# A nanobody at the surface of J206

The starting design was a 113-residue nanobody modelled against J206, a protein from an uncultured bacterium. All structures and effects described here came from computation, not from experiment.

Target: MVQSAALINQQLIFGNIVINPSTYKVLVDGQPVELTFCEFELLHRFCLEPDRIIDYDSLCQTLWDSRGPKERRRLSVAVCRLRAKLTSSEPYRLETVRGRGYGLIESPAMPQRIDVRA

Starting nanobody: QVQLQESGGGLVQAGGSLRLSCAASGNIIELYIMGWYRQAPGKEREFVAAIRGGGRTYYADSVKGRFTISRDNAKNTVYLQMNSLKPEDTAVYYCASGSGDYWGQGTQVTVSS

Numbering runs sequentially along each chain and follows no antibody scheme. The binder's I33, F47, A50 and Y58 gathered around target F37, while G98 in CDR3 paired backbone to backbone with target C38. Binder R45, E30, R52 and D101 formed salt bridges to target E34, R74, D65 and R81, respectively. Each trial was built on the best design so far, called the parent sequence.

## CDR2 and the target's T62–D65 stretch

With R52Y installed, the nanobody was predicted to be an inferior binder. The arginine had hydrogen-bonded to the backbone of target T62 and L63 and paired with D65. Tyrosine kept the L63 bond and leaned on F37 and L63, leaving D65 to binder R56, and CDR1 lost several contacts. The ring was probably a poor substitute for a polar group reaching D65.

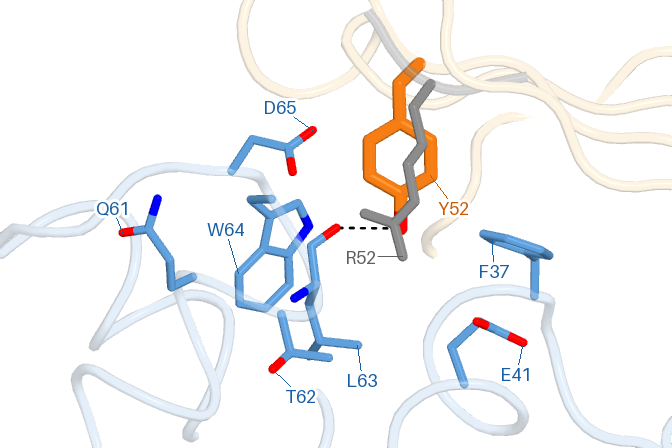
R52Y near target T62, L63 and D65, with the old side chain gray, the new one orange and target residues blue. Here and below, any dashes link polar atoms that lie close in one sampled model; the text goes by what most predictions agree on, which may be fewer bonds.

Following R52H + Y59H, the complex showed impaired binding in the model. H52 gave up all of the arginine's bonds for one to target E41, and position 59 only grazed the target with either side chain. Losing the link to D65 may have mattered, though the two mutations were not separated.

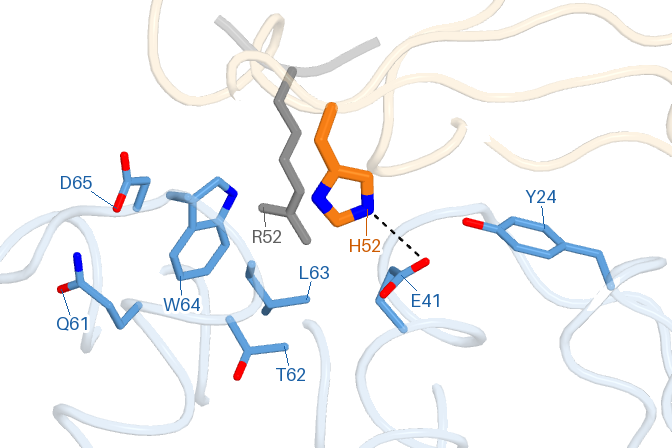
R52H with target E41, T62, L63 and D65.

In the presence of R52N + S99N, predicted binding appeared enhanced. The shorter N52 lost the backbone bonds but still hydrogen-bonded to target D65. Position 99, previously marginal, gained a hydrogen bond from its backbone to target R81, and binder I33 settled against target W64. Neither mutation could be credited alone, and both entered the parent sequence.

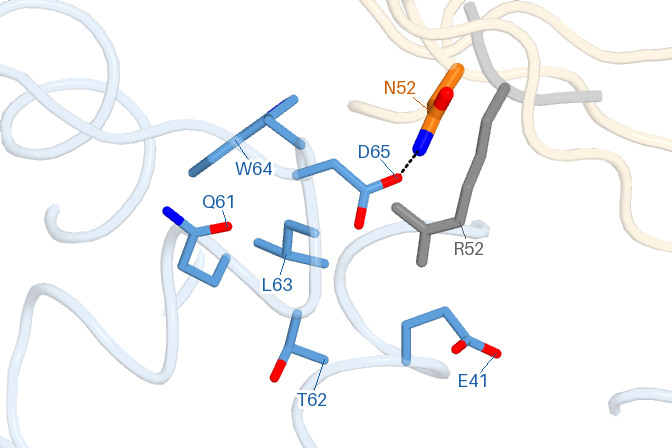
R52N beside target T62, L63 and D65.

## CDR3 between target F37 and R74

The G98T variant's predicted grip was far looser than before. Glycine had laid its backbone against target T36, F37 and C38, hydrogen-bonding to all three. With threonine, no reliable pose emerged. I would infer that such a close approach left little room for a branched side chain.

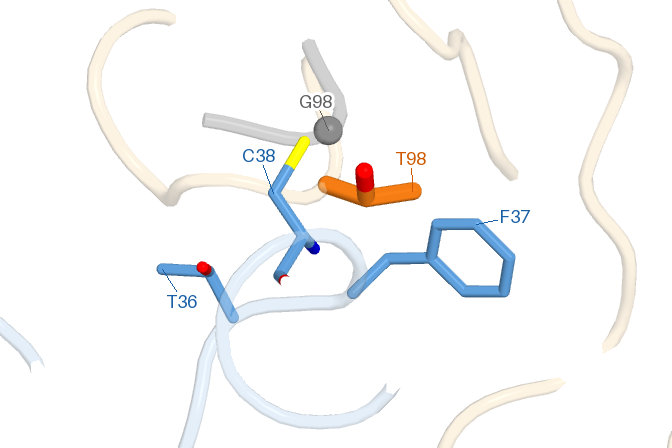
G98T laid onto the earlier pose, beside target T36, F37 and C38.

N99D, when compared with the parent sequence, produced tighter computed binding. The asparagine's backbone bond to target R81 gave way to a salt bridge between aspartate and target R74. The two side chains are nearly the same shape, so the gain most likely came from placing a negative charge near the arginine. D99 was carried forward.

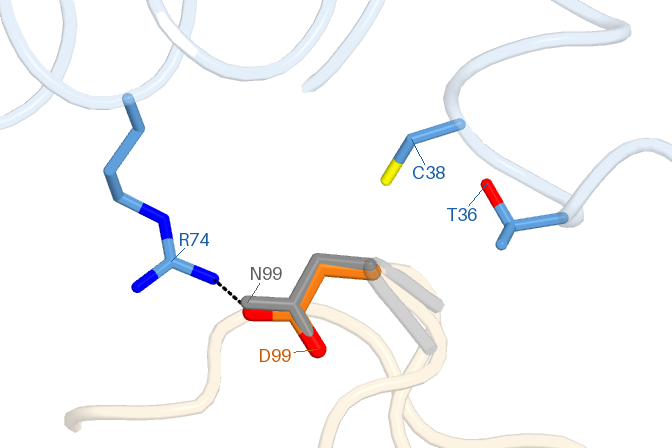
N99D with target T36, C38 and R74.

The modelled interface after D99P was plausibly much less stable, and no trustworthy pose was found. Proline removed the acid that had paired with target R74. It also restricts the backbone, which may have disturbed the neighbouring binder G98.

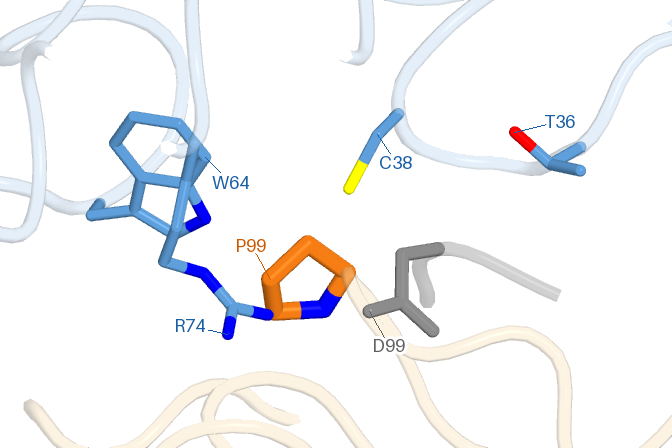
D99P laid onto the earlier pose, near target C38, W64 and R74.

## Contacts across the three loops

With E30G + D101S installed, the nanobody was expected to be a poorer binder. E30 had by then only brushed target R74, whereas D101 had held a salt bridge to target R81. Neither replacement made a lasting contact. The broken bridge seemed the likelier cause, although glycine could also have loosened CDR1.

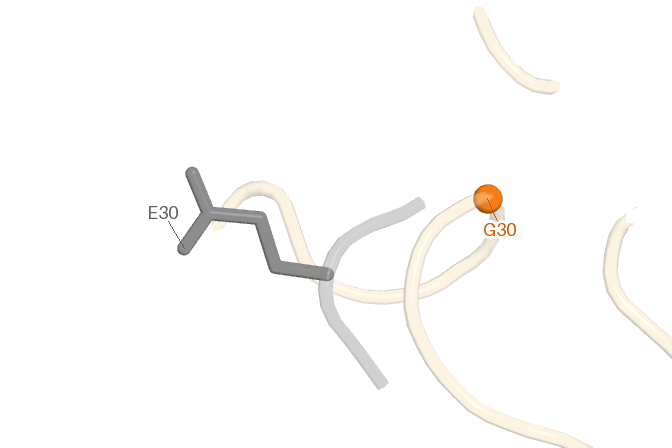
E30G, with the old binder laid onto the new pose and no target residue close enough to be drawn.

Following R56K + G98S, the complex showed severely impaired predicted binding. R56 had been pairing with target D65 in the parent sequence, and lysine failed to hold that contact despite its like charge. S98 kept the backbone bond to target C38 and gained one to T36, but pressed against F37 instead of bonding to it. The bridge from binder D99 to target R74 also disappeared, so either mutation may have contributed.

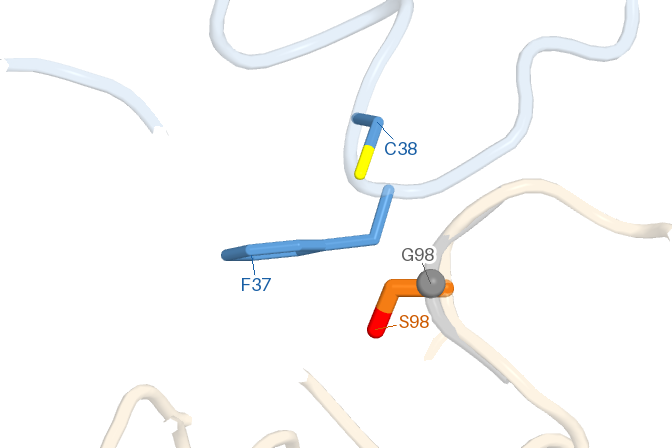
G98S against target F37 and C38.

In the presence of I29S + N52K, computed binding appeared essentially unaffected, and the parent sequence was kept. I29 no longer had a steady contact, and serine merely skimmed target K70. K52 bridged to target D65 and bonded to the T62 and L63 backbone, much as the original arginine had. Binder Y32, however, shifted from target E71 and R74 toward D65, so gains and losses may have cancelled.

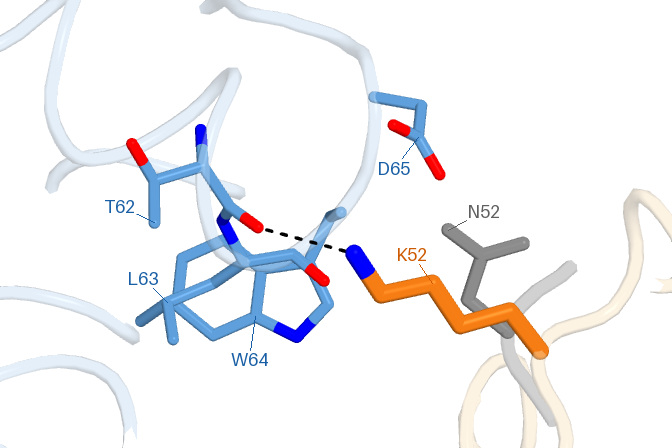
N52K with target T62, L63, W64 and D65.

## Around target F37 and T36

The G98L variant's grip was predicted to be far looser than before. Leucine rested on target F37, but glycine's backbone hydrogen bonds to F37 and C38 were gone. A hydrophobic contact apparently could not pay for displacing the main chain.

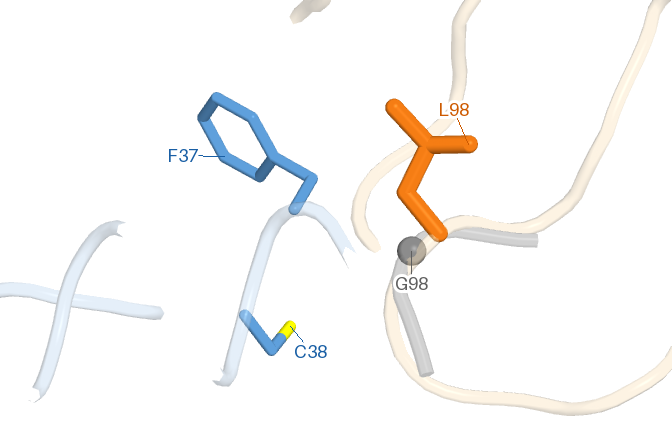
G98L beside target F37 and C38.

I33Y, set against the parent sequence, produced looser predicted binding. Isoleucine had sat against target F37 and W64. Tyrosine kept F37, left W64, and reached C38 and L63, bonding to the L63 backbone. Meanwhile binder N52 lost target D65, and binder Y32 turned toward it from E71 and R74. The larger ring seemed to win its contacts at its neighbours' expense.

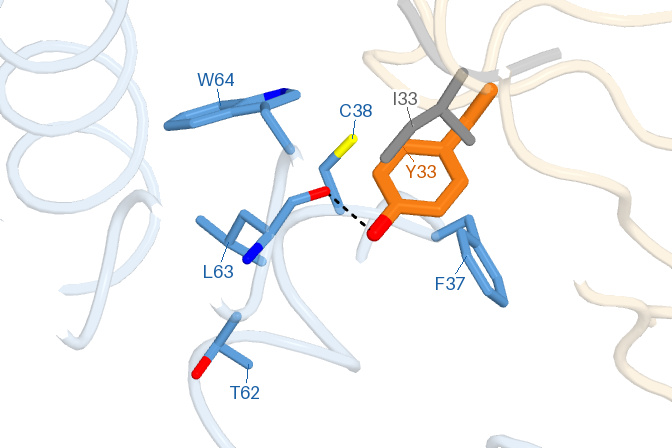
I33Y among target F37, C38, L63 and W64.

The computed interface after G100T was plausibly far less stable. Glycine had hardly touched target T36, and threonine added only a glancing contact with R81. Yet binder G98 lost its backbone bond to target F37, and binder D101 its bridge to R81, although D99 gained a bond to target W64. Glycine here probably allowed a loop shape that positioned the residues on either side.

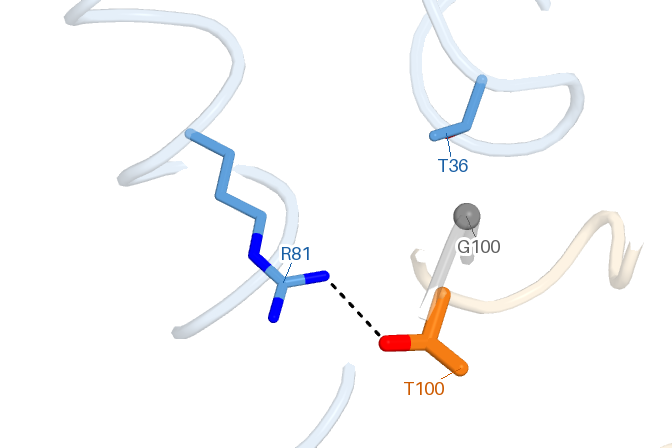
G100T near target T36 and R81.

## The aromatic contacts and the loops that carry them

With Y32G + G98N installed, the model indicated an inferior binder. Y32 had lain across target W64, E71 and R74 and hydrogen-bonded to E71, where glycine offered almost nothing. N98 traded the backbone pairing with target F37 and C38 for a bond to R74, which lost its bridge to binder D99. The contacts did not explain why this pair cost less than the other mutations at 98.

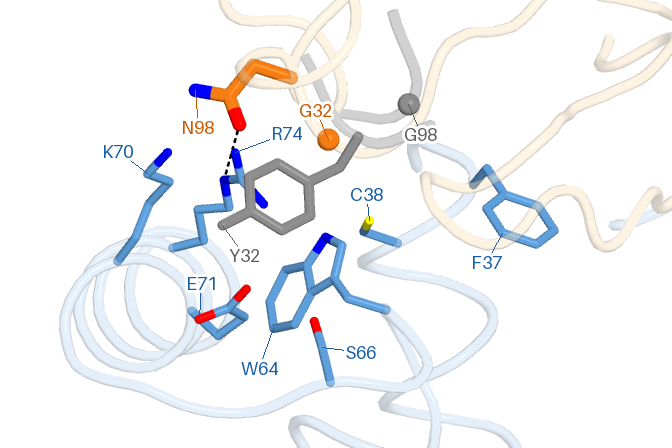
Y32G and G98N with target F37, C38, W64, E71 and R74.

Following R56I + Y58P, the modelled complex showed greatly impaired binding, and the pose shifted. Isoleucine could not replace the salt bridge from R56 to target D65. Y58 had covered target F37, whereas proline lay against S22 and Y24. Binder I29 and E30 gained packing, but this apparently did not offset the loss of two CDR2 contacts.

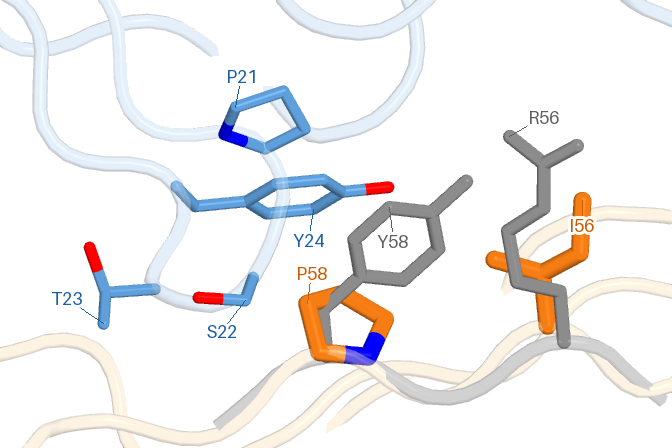
Y58P and R56I, with the old binder laid onto the new pose, near target S22 and Y24.

In the presence of Y58D + D101R, predicted binding appeared sharply diminished, and the nanobody took up a different pose. D58 abandoned target F37 and paired with target R100, outside the original site. R101 found no stable partner where aspartate had bridged to target R81. An acid beside a phenyl ring and an arginine facing another arginine would both be poor matches for the old pose.

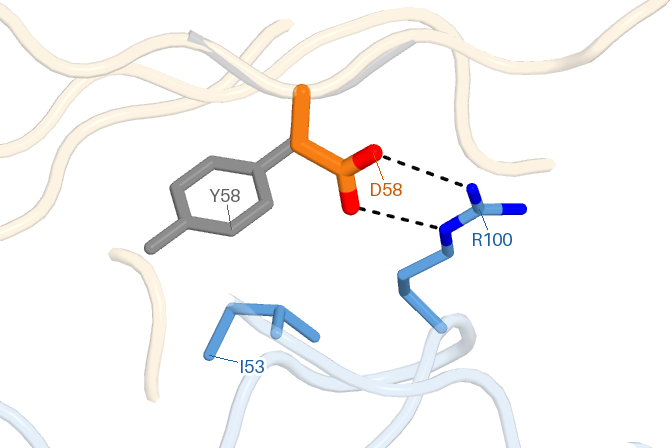
Y58D, with the old binder laid onto the new pose, near target I53 and R100.

The Y32D + Y58M variant's computed grip was much looser than before. D32 kept contact with target W64 and bridged to R74, but lost the tyrosine's hold on E71. Binder D99 lost its own bridge to R74, so one ion pair simply replaced another. M58 lay on target E41 instead of F37. Removing both rings probably cost too much packing, though their shares could not be separated.

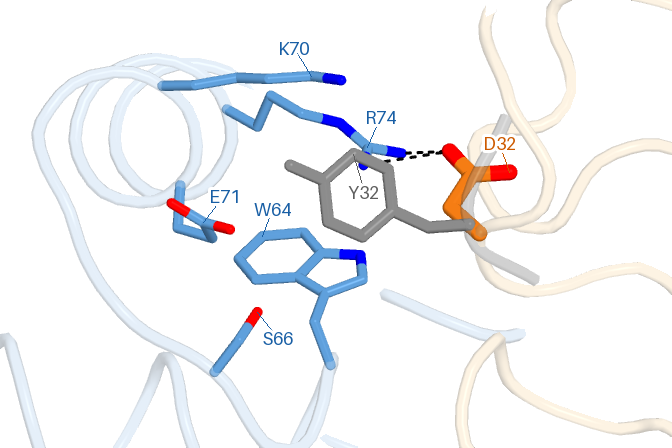
Y32D with target W64, E71 and R74.

G100I, compared with the parent sequence, produced far looser predicted binding. Like threonine, isoleucine only skirted target T36 and R81, but both flanking salt bridges broke: binder D99 to target R74, and binder D101 to target R81. With a polar and a nonpolar branched residue faring alike, bulk or backbone preference looked like the cause.

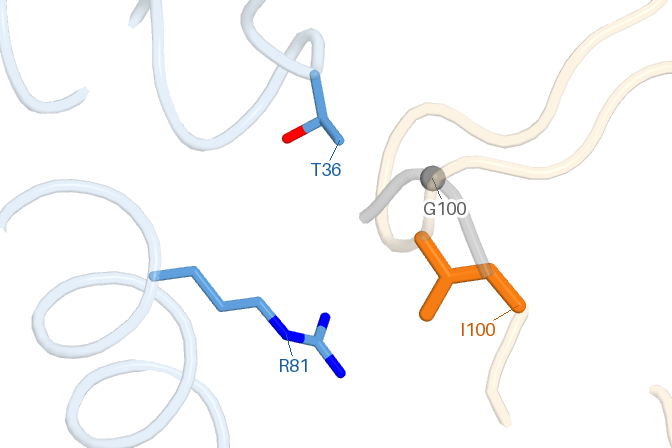
G100I near target T36 and R81.

## What the surface of J206 asks of a binder

The best design came from R52N + S99N followed by N99D, and so differed from the start by R52N + S99D. Its predicted binding was far better than the starting design's, and its interface was modelled with confidence.

Final nanobody: QVQLQESGGGLVQAGGSLRLSCAASGNIIELYIMGWYRQAPGKEREFVAAINGGGRTYYADSVKGRFTISRDNAKNTVYLQMNSLKPEDTAVYYCASGDGDYWGQGTQVTVSS

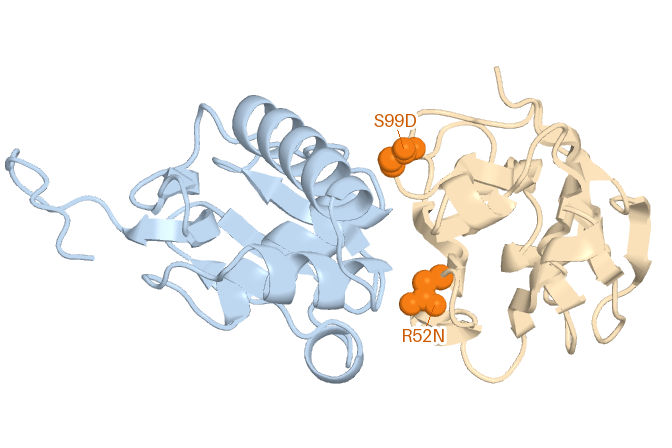
The final complex, with the target pale blue, the binder pale orange and the side chains that differ from the start as orange spheres.

The predictions favored a CDR3 running G98, D99, G100, D101. G98 brought the backbone against target F37 and C38, the two aspartates met target R74 and R81, and G100 probably let the loop adopt that arrangement.

They also favored a hydrophobic surround for target F37, with isoleucine at binder position 33 and an aromatic ring at 58, alongside the untested F47 and A50. Binder Y32 covered target W64, E71 and R74. Target D65 was best served by arginine at 56 and a polar donor at 52, either asparagine or, in combination with I29S, lysine. The evidence for positions 32, 56, 58 and 101 came only from paired mutations.

By the same predictions, the things to avoid were side chains at 98 or 100, proline at 99, rings at 52, tyrosine at 33, and new contacts that displaced the salt bridges to target R74 and R81.